# A nanobody against the biofilm growth-associated repressor

A glycine closed one helix of the bacterial biofilm growth-associated repressor, and with no side chain it left its backbone open to a binder. Nearby lay several leucines and glutamates, which gave the site both greasy and acidic surfaces. Every structure and outcome here was computed, and nothing was measured.

Target sequence: MIETESAAEMLKAFSHPTRLSILQELLAGPKCVTDLEELLPVRQANLSQHLCVLRNANLVDFAQEGALRCYYLARPRLVGDMLKLLGREEPVIKRSPAQLKADKQRLEKARQRQAGSNSQTQHSPCKSSST

Starting nanobody: QVQLVESGGGLVRTGGSLRLSCAASGSTSRILTVKWYRQAPGLQREWIATIFTADVASYASSVEGRFTGSRENEETVYLYLNNLEPEDTAVYYCEVSFRGRTETYWGQGTQVTVSS

Here is the predicted structure of the unmutated complex.
């Protein structure tokens, strides 16, 4: 069974430009909070809040190094794989009504060959959303 | 102020290899991410790679396994092109985001020509 609530909560942690930038910086290795302040265009208070969100999602953690917290990826493979996915630029597929009709006819012919007289009715709600 | 310079293009035979580079000039800018694109004559520009680190990168299916991105430092990134085919003939561009900046910057491109 898929735990959709916990997956959605983790995805919320990725869903901010500043947090994505923090994760990208930590891909190259641990960085102390002062390093992150220099590398990112964010105020210190906002950085602390973003790091808290990432830590609560188990994406980052820190170790104390002197007076400073130094952050690292707690789940480096998961973060890396997510960034790889986000880095892909696939063309947006657009289907014409004719292409959709041809696809339906191919599916009906294949089902009729396999099942004899079985017929299939298309019920899918046809609503596209762009992102 | 900041300029990107692609280099490393040239003429090679089928099966050959090239190393493209994308380097920032005009400041001490530090590169955050690099995307590579190519445009063959008469075709639209095609995304081919996004490089976060040497180990974290994504590639278009047309080049995966043959092209490899690399970052040796924060000022220069490379794209290694192996097992080149005539269909890889194109102008190759880098698009770079820099640390501490919100906009991206483009190079002018470098020509790669693969002969049979």
């Amino acid at each position: 069974m898929i735990e959709t609530e916990s997956a959605a909560e983790m995805l919320k942690a990725f869903s901010h430009p500043t947090r994505l930038s923090i994760l990208q910086e930590l891909l190259a290795g641990p960085k102390c909070v002062t390093d992150l302040e220099e590398l990112l265009p964010v105020r210190q208070a906002n950085l602390s809040q973003h790091l808290c969100v990432l830590r609560n999602a188990n994406l980052v953690d820190f170790a104390q190094e002197g007076a400073l917290r130094c952050y690292y990826l707690a789940r480096p493979r998961l973060v890396g794989d997510m960034l790889k996915l986000l880095g892909r630029e696939e063309p947006v597929i657009k289907r014409s009504p004719a292409q959709l009709k041809a696809d339906k006819q191919r599916l009906e012919k294949a089902r009729q060959r396999q099942a004899g007289s079985n017929s299939q009715t298309q019920h899918s709600p046809c609503k596209s959303s762009s992102t | 102020q900041v300029q990107l310079v692609e280099s490393g293009g040239g003429l090679v035979r089928t099966g050959g290899s090239l190393r493209l580079s994308c380097a920032a000039s005009g400041s001490t800018s530090r590169i955050l991410t690099v995307k590579w694109y190519r445009q063959a004559p008469g075709l639209q520009r095609e995304w081919i790679a996004t490089i976060f680190t040497a180990d974290v990168a994504s590639y278009a299916s047309s080049v995966e396994g043959r092209f490899t991105g690399s970052r040796e430092n924060e000022e220069t990134v490379y794209l290694y092109l192996n097992n080149l085919e005539p269909e890889d003939t194109a102008v190759y561009y880098c698009e770079v985001s820099f640390r501490g900046r919100t906009e991206t910057y483009w190079g002018q491109g470098t020509q790669v020509t693969v002969s049979s």

Residues are numbered sequentially along each chain, not by an antibody scheme. Of the binder's three variable loops, CDR2 lay across that glycine, target Gly87, and reached target Leu27 and Leu83. Lys35 of CDR1 paired with target Glu89, and Arg99 of CDR3 with target Glu25.

## Around the target's Gly87 helix

The first design put alanine in place of Ser58 and arginine in place of Gly100. The serine had hydrogen-bonded to the backbone of target Lys84, while the glycine had grazed target Leu39 and Pro41. The pair made predicted binding about the same. Ala58 still touched Lys84 but lost the bond, and Arg100 bonded to the backbone of target Glu38 and Leu40. Loss and gain may have cancelled, and neither mutation was kept.

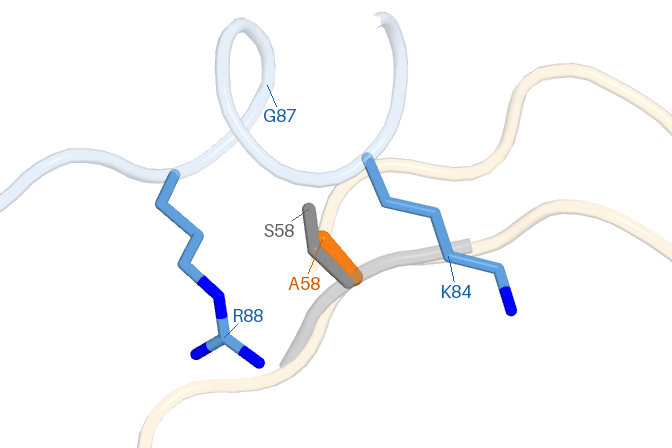
Alanine (orange) in place of Ser58 (gray), with target Lys84, Gly87 and Arg88 (blue). Dashes in these pictures mark polar contacts in a single prediction; the text goes by what most predictions agree on, which may be fewer bonds.

Next came leucine in place of Thr50 and methionine in place of Val56. The threonine had bonded to the backbone of target Gly87, and the valine had rested against target Leu27, Gly80 and Lys84. These mutations were predicted to disfavor binding strongly, and no reliable complex emerged. Leucine has no hydroxyl for that bond, and either longer side chain may have crowded the helix.

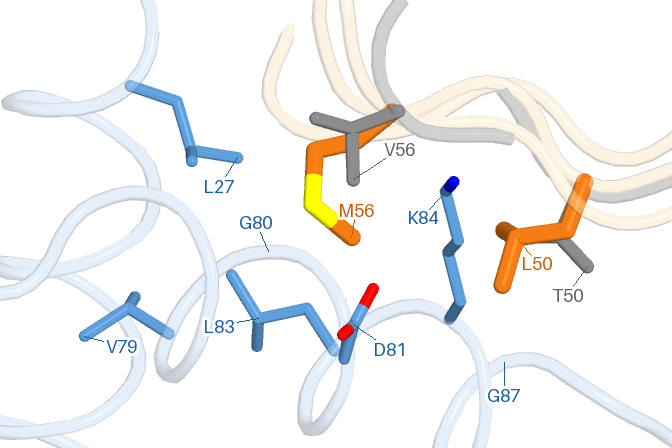
Leucine in place of Thr50 and methionine in place of Val56, overlaid on the earlier pose by target Leu27, Lys84 and Gly87.

Another design combined phenylalanine in place of Val56 with asparagine in place of Lys35, the salt-bridge partner of target Glu89. Against the starting design, it was computed to be far worse, with no trustworthy placement. The missing charge, or a ring too large for the valine's space, could have been responsible.

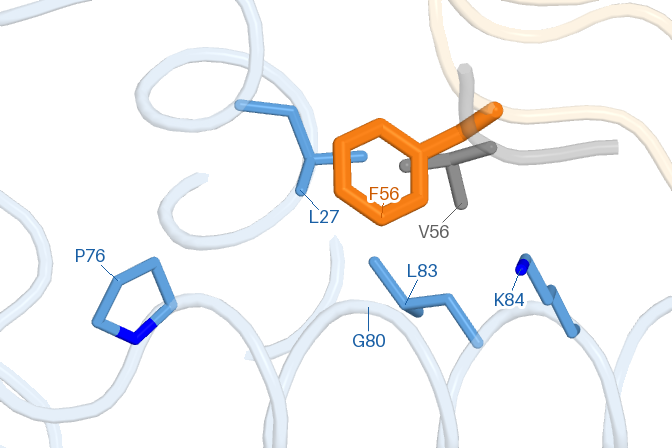
Phenylalanine in place of Val56, overlaid on the earlier pose by target Leu27, Gly80 and Lys84.

Asparagine in place of Phe52 came with threonine in place of Ser58. The ring had covered target Gln24, Leu27, Leu83 and Gly87, near the serine's bond to Lys84. The predicted consequence for complex formation was a large loss, and the pose became uncertain. Since threonine retains a hydroxyl, the missing ring was the likelier cause.

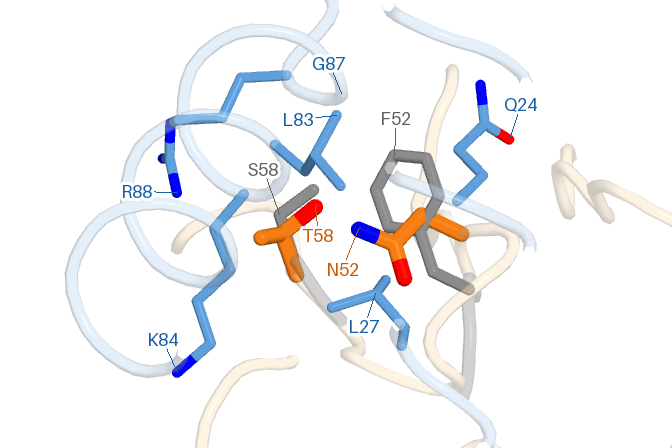
Asparagine in place of Phe52 and threonine in place of Ser58, overlaid on the earlier pose by target Leu27, Leu83 and Lys84.

Arginine in place of Ser58 and proline in place of Gly100 revisited the positions by target Lys84 and Leu39. With them, the modelled complex seemed far more loosely bound and had no dependable geometry. Arginine may have been repelled by target Lys84 and Arg88, or proline may have distorted CDR3. The starting design remained the best design so far.

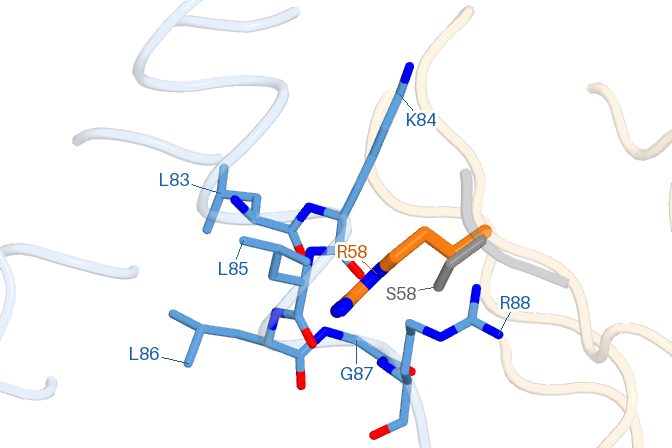
Arginine in place of Ser58, overlaid on the earlier pose by target Lys84 and Arg88.

## Around target Glu25 and Leu39

The next design had arginine in place of Leu32 and serine in place of Thr33. Both old residues had brushed target Gln24, and the leucine also Glu25. Predicted binding went up, and both mutations were carried forward. Arg32 lay against target Gln24, formed a salt bridge with Glu25 and bonded to the backbone of Leu39. Binder Gly100 also gained a backbone bond with target Leu39, and binder Thr102 met target Pro41. Ser33 still made little contact, so the likely explanation was a long, positive side chain reaching an acidic surface.

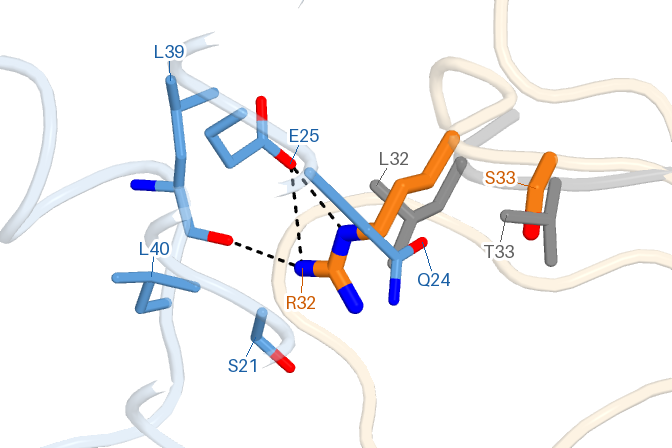
Arginine in place of Leu32 and serine in place of Thr33, with target Gln24, Glu25 and Leu39.

Alanine in place of Ser29, which had no lasting contact, was paired with arginine in place of Gly100, whose backbone now held target Leu39. The pair made predicted binding stronger and was kept. Arg100 preserved that bond, leaned on target Glu38 and Leu39, and bonded to the backbone of Glu37 and Glu38. This probably outweighed the packing lost by binder Arg99 on Leu39 and Thr102 on Pro41. The same arginine had brought no net gain alongside Ala58, so its value may have depended on the accompanying residues.

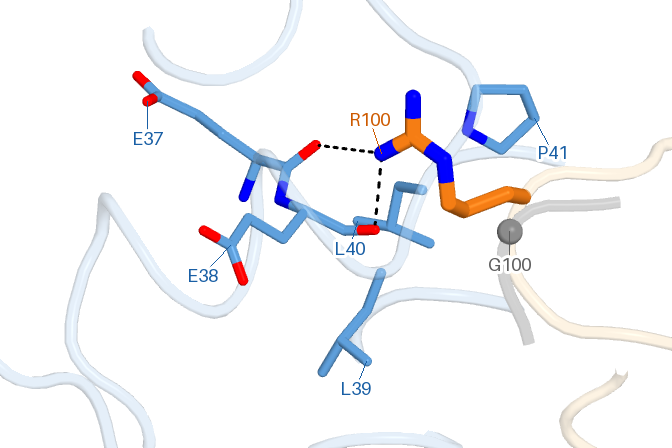
Arginine in place of Gly100, with target Glu37, Glu38 and Leu39.

Then came phenylalanine in place of Arg32, a partner of target Glu25, and aspartate in place of Ala57, which had skimmed target Lys84. They were predicted to disfavor binding heavily, leaving no credible pose. A phenyl ring offers neither charge nor side-chain hydrogen bonds, although the aspartate may also have contributed.

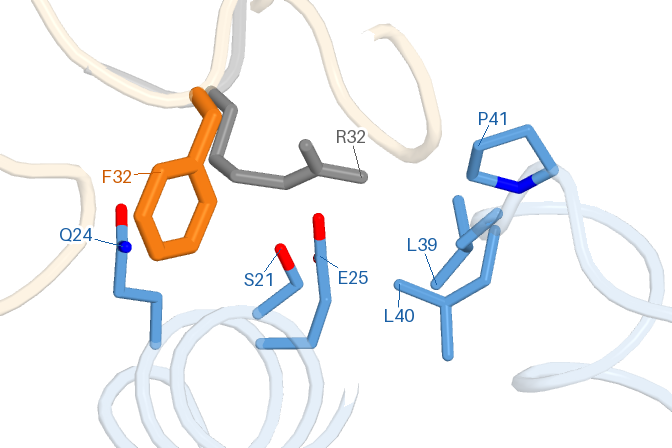
Phenylalanine in place of Arg32, overlaid on the earlier pose by target Gln24, Glu25 and Leu39.

The same positions then received lysine in place of Arg32 and tryptophan in place of Ala57. Compared with the best design so far, the prediction was far worse, and the docking was uncertain. Lysine keeps the charge but may have lacked arginine's reach and spread of hydrogen-bond donors. Tryptophan's bulk was an equally possible cause.

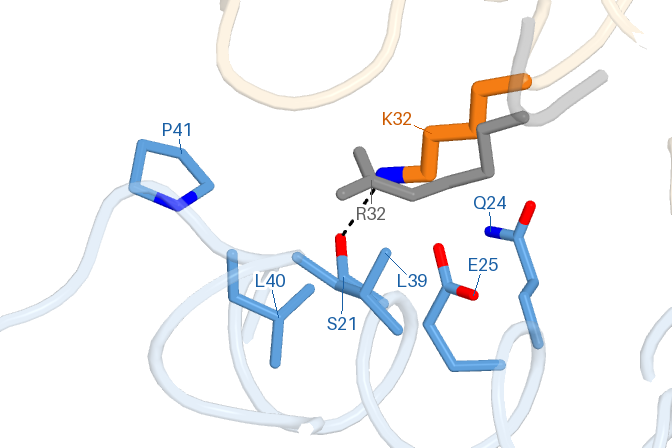
Lysine in place of Arg32, with target Gln24, Glu25 and Leu39.

Glutamine in place of Arg32 and glycine in place of Arg100 changed both residues bonded to target Leu39. The computed consequence was a large loss in complex formation. Gln32 kept only its contact with target Gln24, and Gly100 merely grazed Leu39 and Pro41. This suggested that the arginines' polar contacts mattered, without separating their shares.

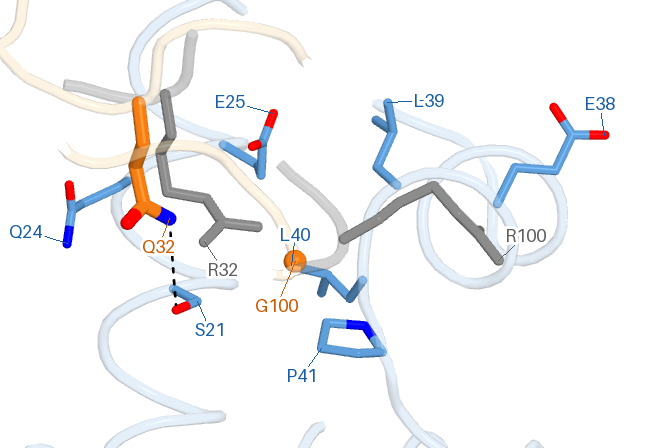
Glutamine in place of Arg32 and glycine in place of Arg100, with target Gln24, Glu25, Glu38 and Leu39.

## The flanks of the loops

One design carried asparagine in place of Tyr59, whose backbone had bonded to target Arg88, and isoleucine in place of Arg101, which had lightly touched target Pro41. With these, the modelled complex seemed more loosely bound. Asn59 kept the bond, and Ile101 had no persistent contact. Such small differences did not clearly explain the decline.

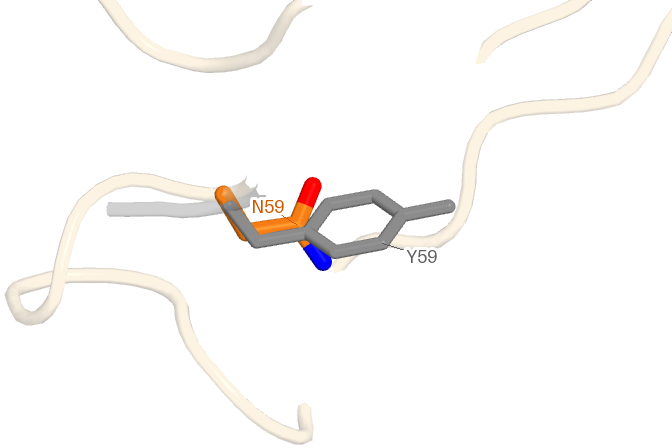
Asparagine in place of Tyr59, with no target residue near enough to draw.

Tyrosine in place of Arg30, which had brushed target Leu39, accompanied tyrosine in place of Arg99, which had formed a salt bridge with target Glu25. Predicted binding went down sharply. Both rings settled on target Leu39, and Tyr99 hydrogen-bonded to Glu25, but binder Arg32 lost its hold on Gln24 and Leu39. The added packing apparently could not repay a lost charge pair and a disturbed neighbor.

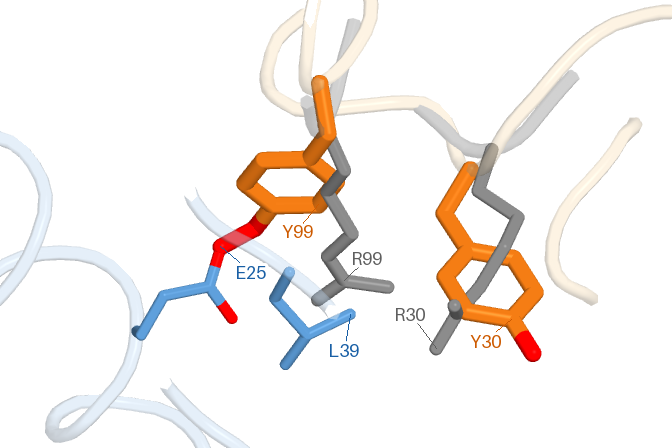
Tyrosines in place of Arg30 and Arg99, with target Glu25 and Leu39.

## Target Leu27 and Leu83, and the binder's CDR1

Tyrosine in place of Phe52 and serine in place of Val56 altered two residues resting on target Leu27. They made predicted binding much weaker, with no well-defined complex. Both introduced hydroxyls at a largely nonpolar patch, where shedding water may have gone uncompensated.

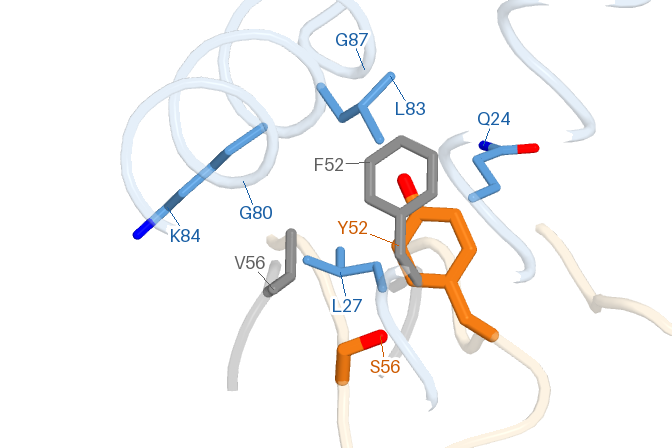
Tyrosine in place of Phe52 and serine in place of Val56, with target Leu27, Gly80 and Leu83.

Lysine in place of Phe52 and lysine in place of Arg99 changed contacts with the target's leucines and Glu25, respectively. The combination strongly disfavored modelled binding and gave no convincing pose. Position 99 stayed positive, so a charge against the leucines was the more plausible problem.

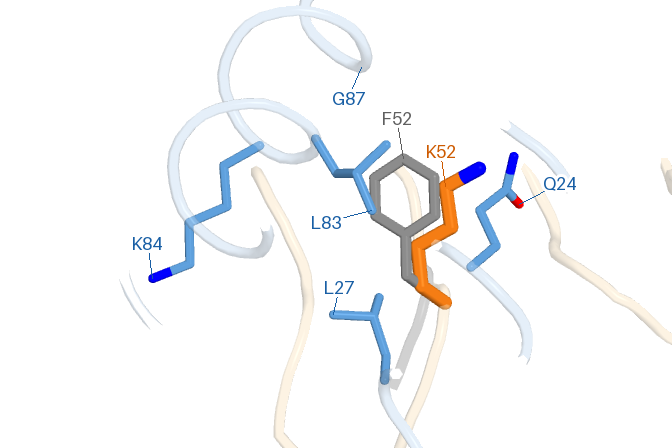
Lysine in place of Phe52, overlaid on the earlier pose by target Leu27, Leu83 and Gly87.

Those contacts were changed again by proline in place of Phe52 and asparagine in place of Arg99. Relative to the best design so far, this was predicted to be far worse, and its placement was unresolved. Losing the ring, the charge or both probably hurt, and proline may have bent CDR2.

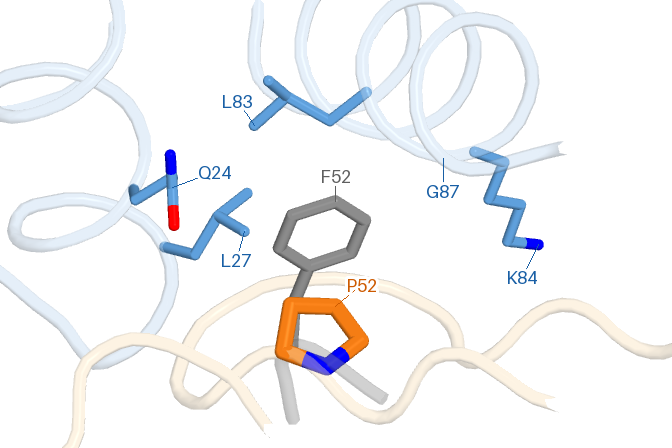
Proline in place of Phe52, overlaid on the earlier pose by target Leu27, Leu83 and Gly87.

The best design so far, still the one with Ala29, Arg32, Ser33 and Arg100, then received asparagine in place of Thr28 and alanine in place of Val34. Neither old residue had touched the target consistently. The predicted consequence was a gain in complex formation, and both were kept. The new residues made no lasting contact either, and binder Tyr59 lost its bond to target Arg88, so the contacts did not explain the gain.

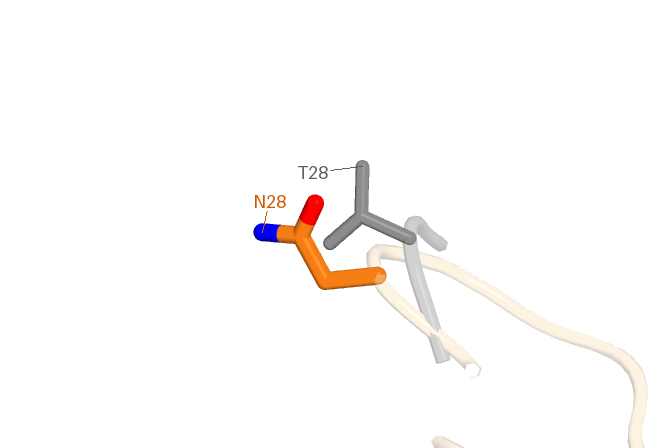
Asparagine in place of Thr28, with no target residue near enough to draw.

## The whole interface

The best design overall carried Asn28, Ala29, Arg32, Ser33, Ala34 and Arg100. It was predicted to bind far better than the start, although its modelled interface was only moderately certain.

Final nanobody: QVQLVESGGGLVRTGGSLRLSCAASGSNARIRSAKWYRQAPGLQREWIATIFTADVASYASSVEGRFTGSRENEETVYLYLNNLEPEDTAVYYCEVSFRRRTETYWGQGTQVTVSS

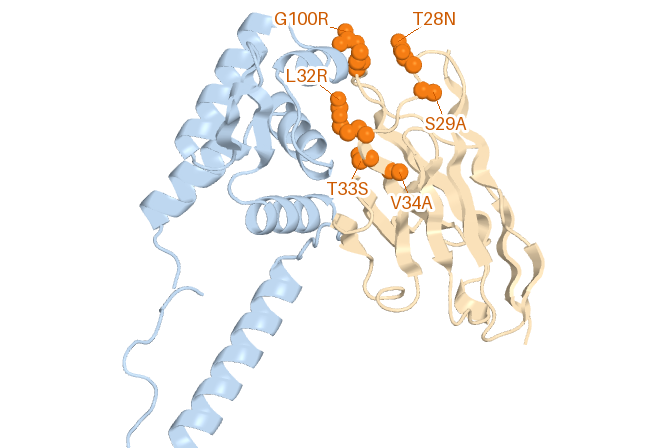
The final complex, with the target pale blue, the binder pale orange and the mutated side chains as orange spheres.

The predictions favored arginines at binder positions 32, 99 and 100, the first two pairing with target Glu25 and the third holding the backbone of Glu38 and Leu39. They favored nonpolar Phe52 and compact Val56 over the target's leucines, with the small hydroxyl side chains of Thr50 and Ser58 bonding to the helix backbone. Binder Lys35, Tyr37 and Trp47 surrounded target Glu89, though the latter two were never varied, nor was binder Glu95, whose like charge sat close by.

Because mutations came in pairs, each preference remained an inference. On that footing, the predictions argued against polar or charged groups on the leucine patch, extra bulk against the Gly87 helix, and neutral replacements for the arginines facing Glu25.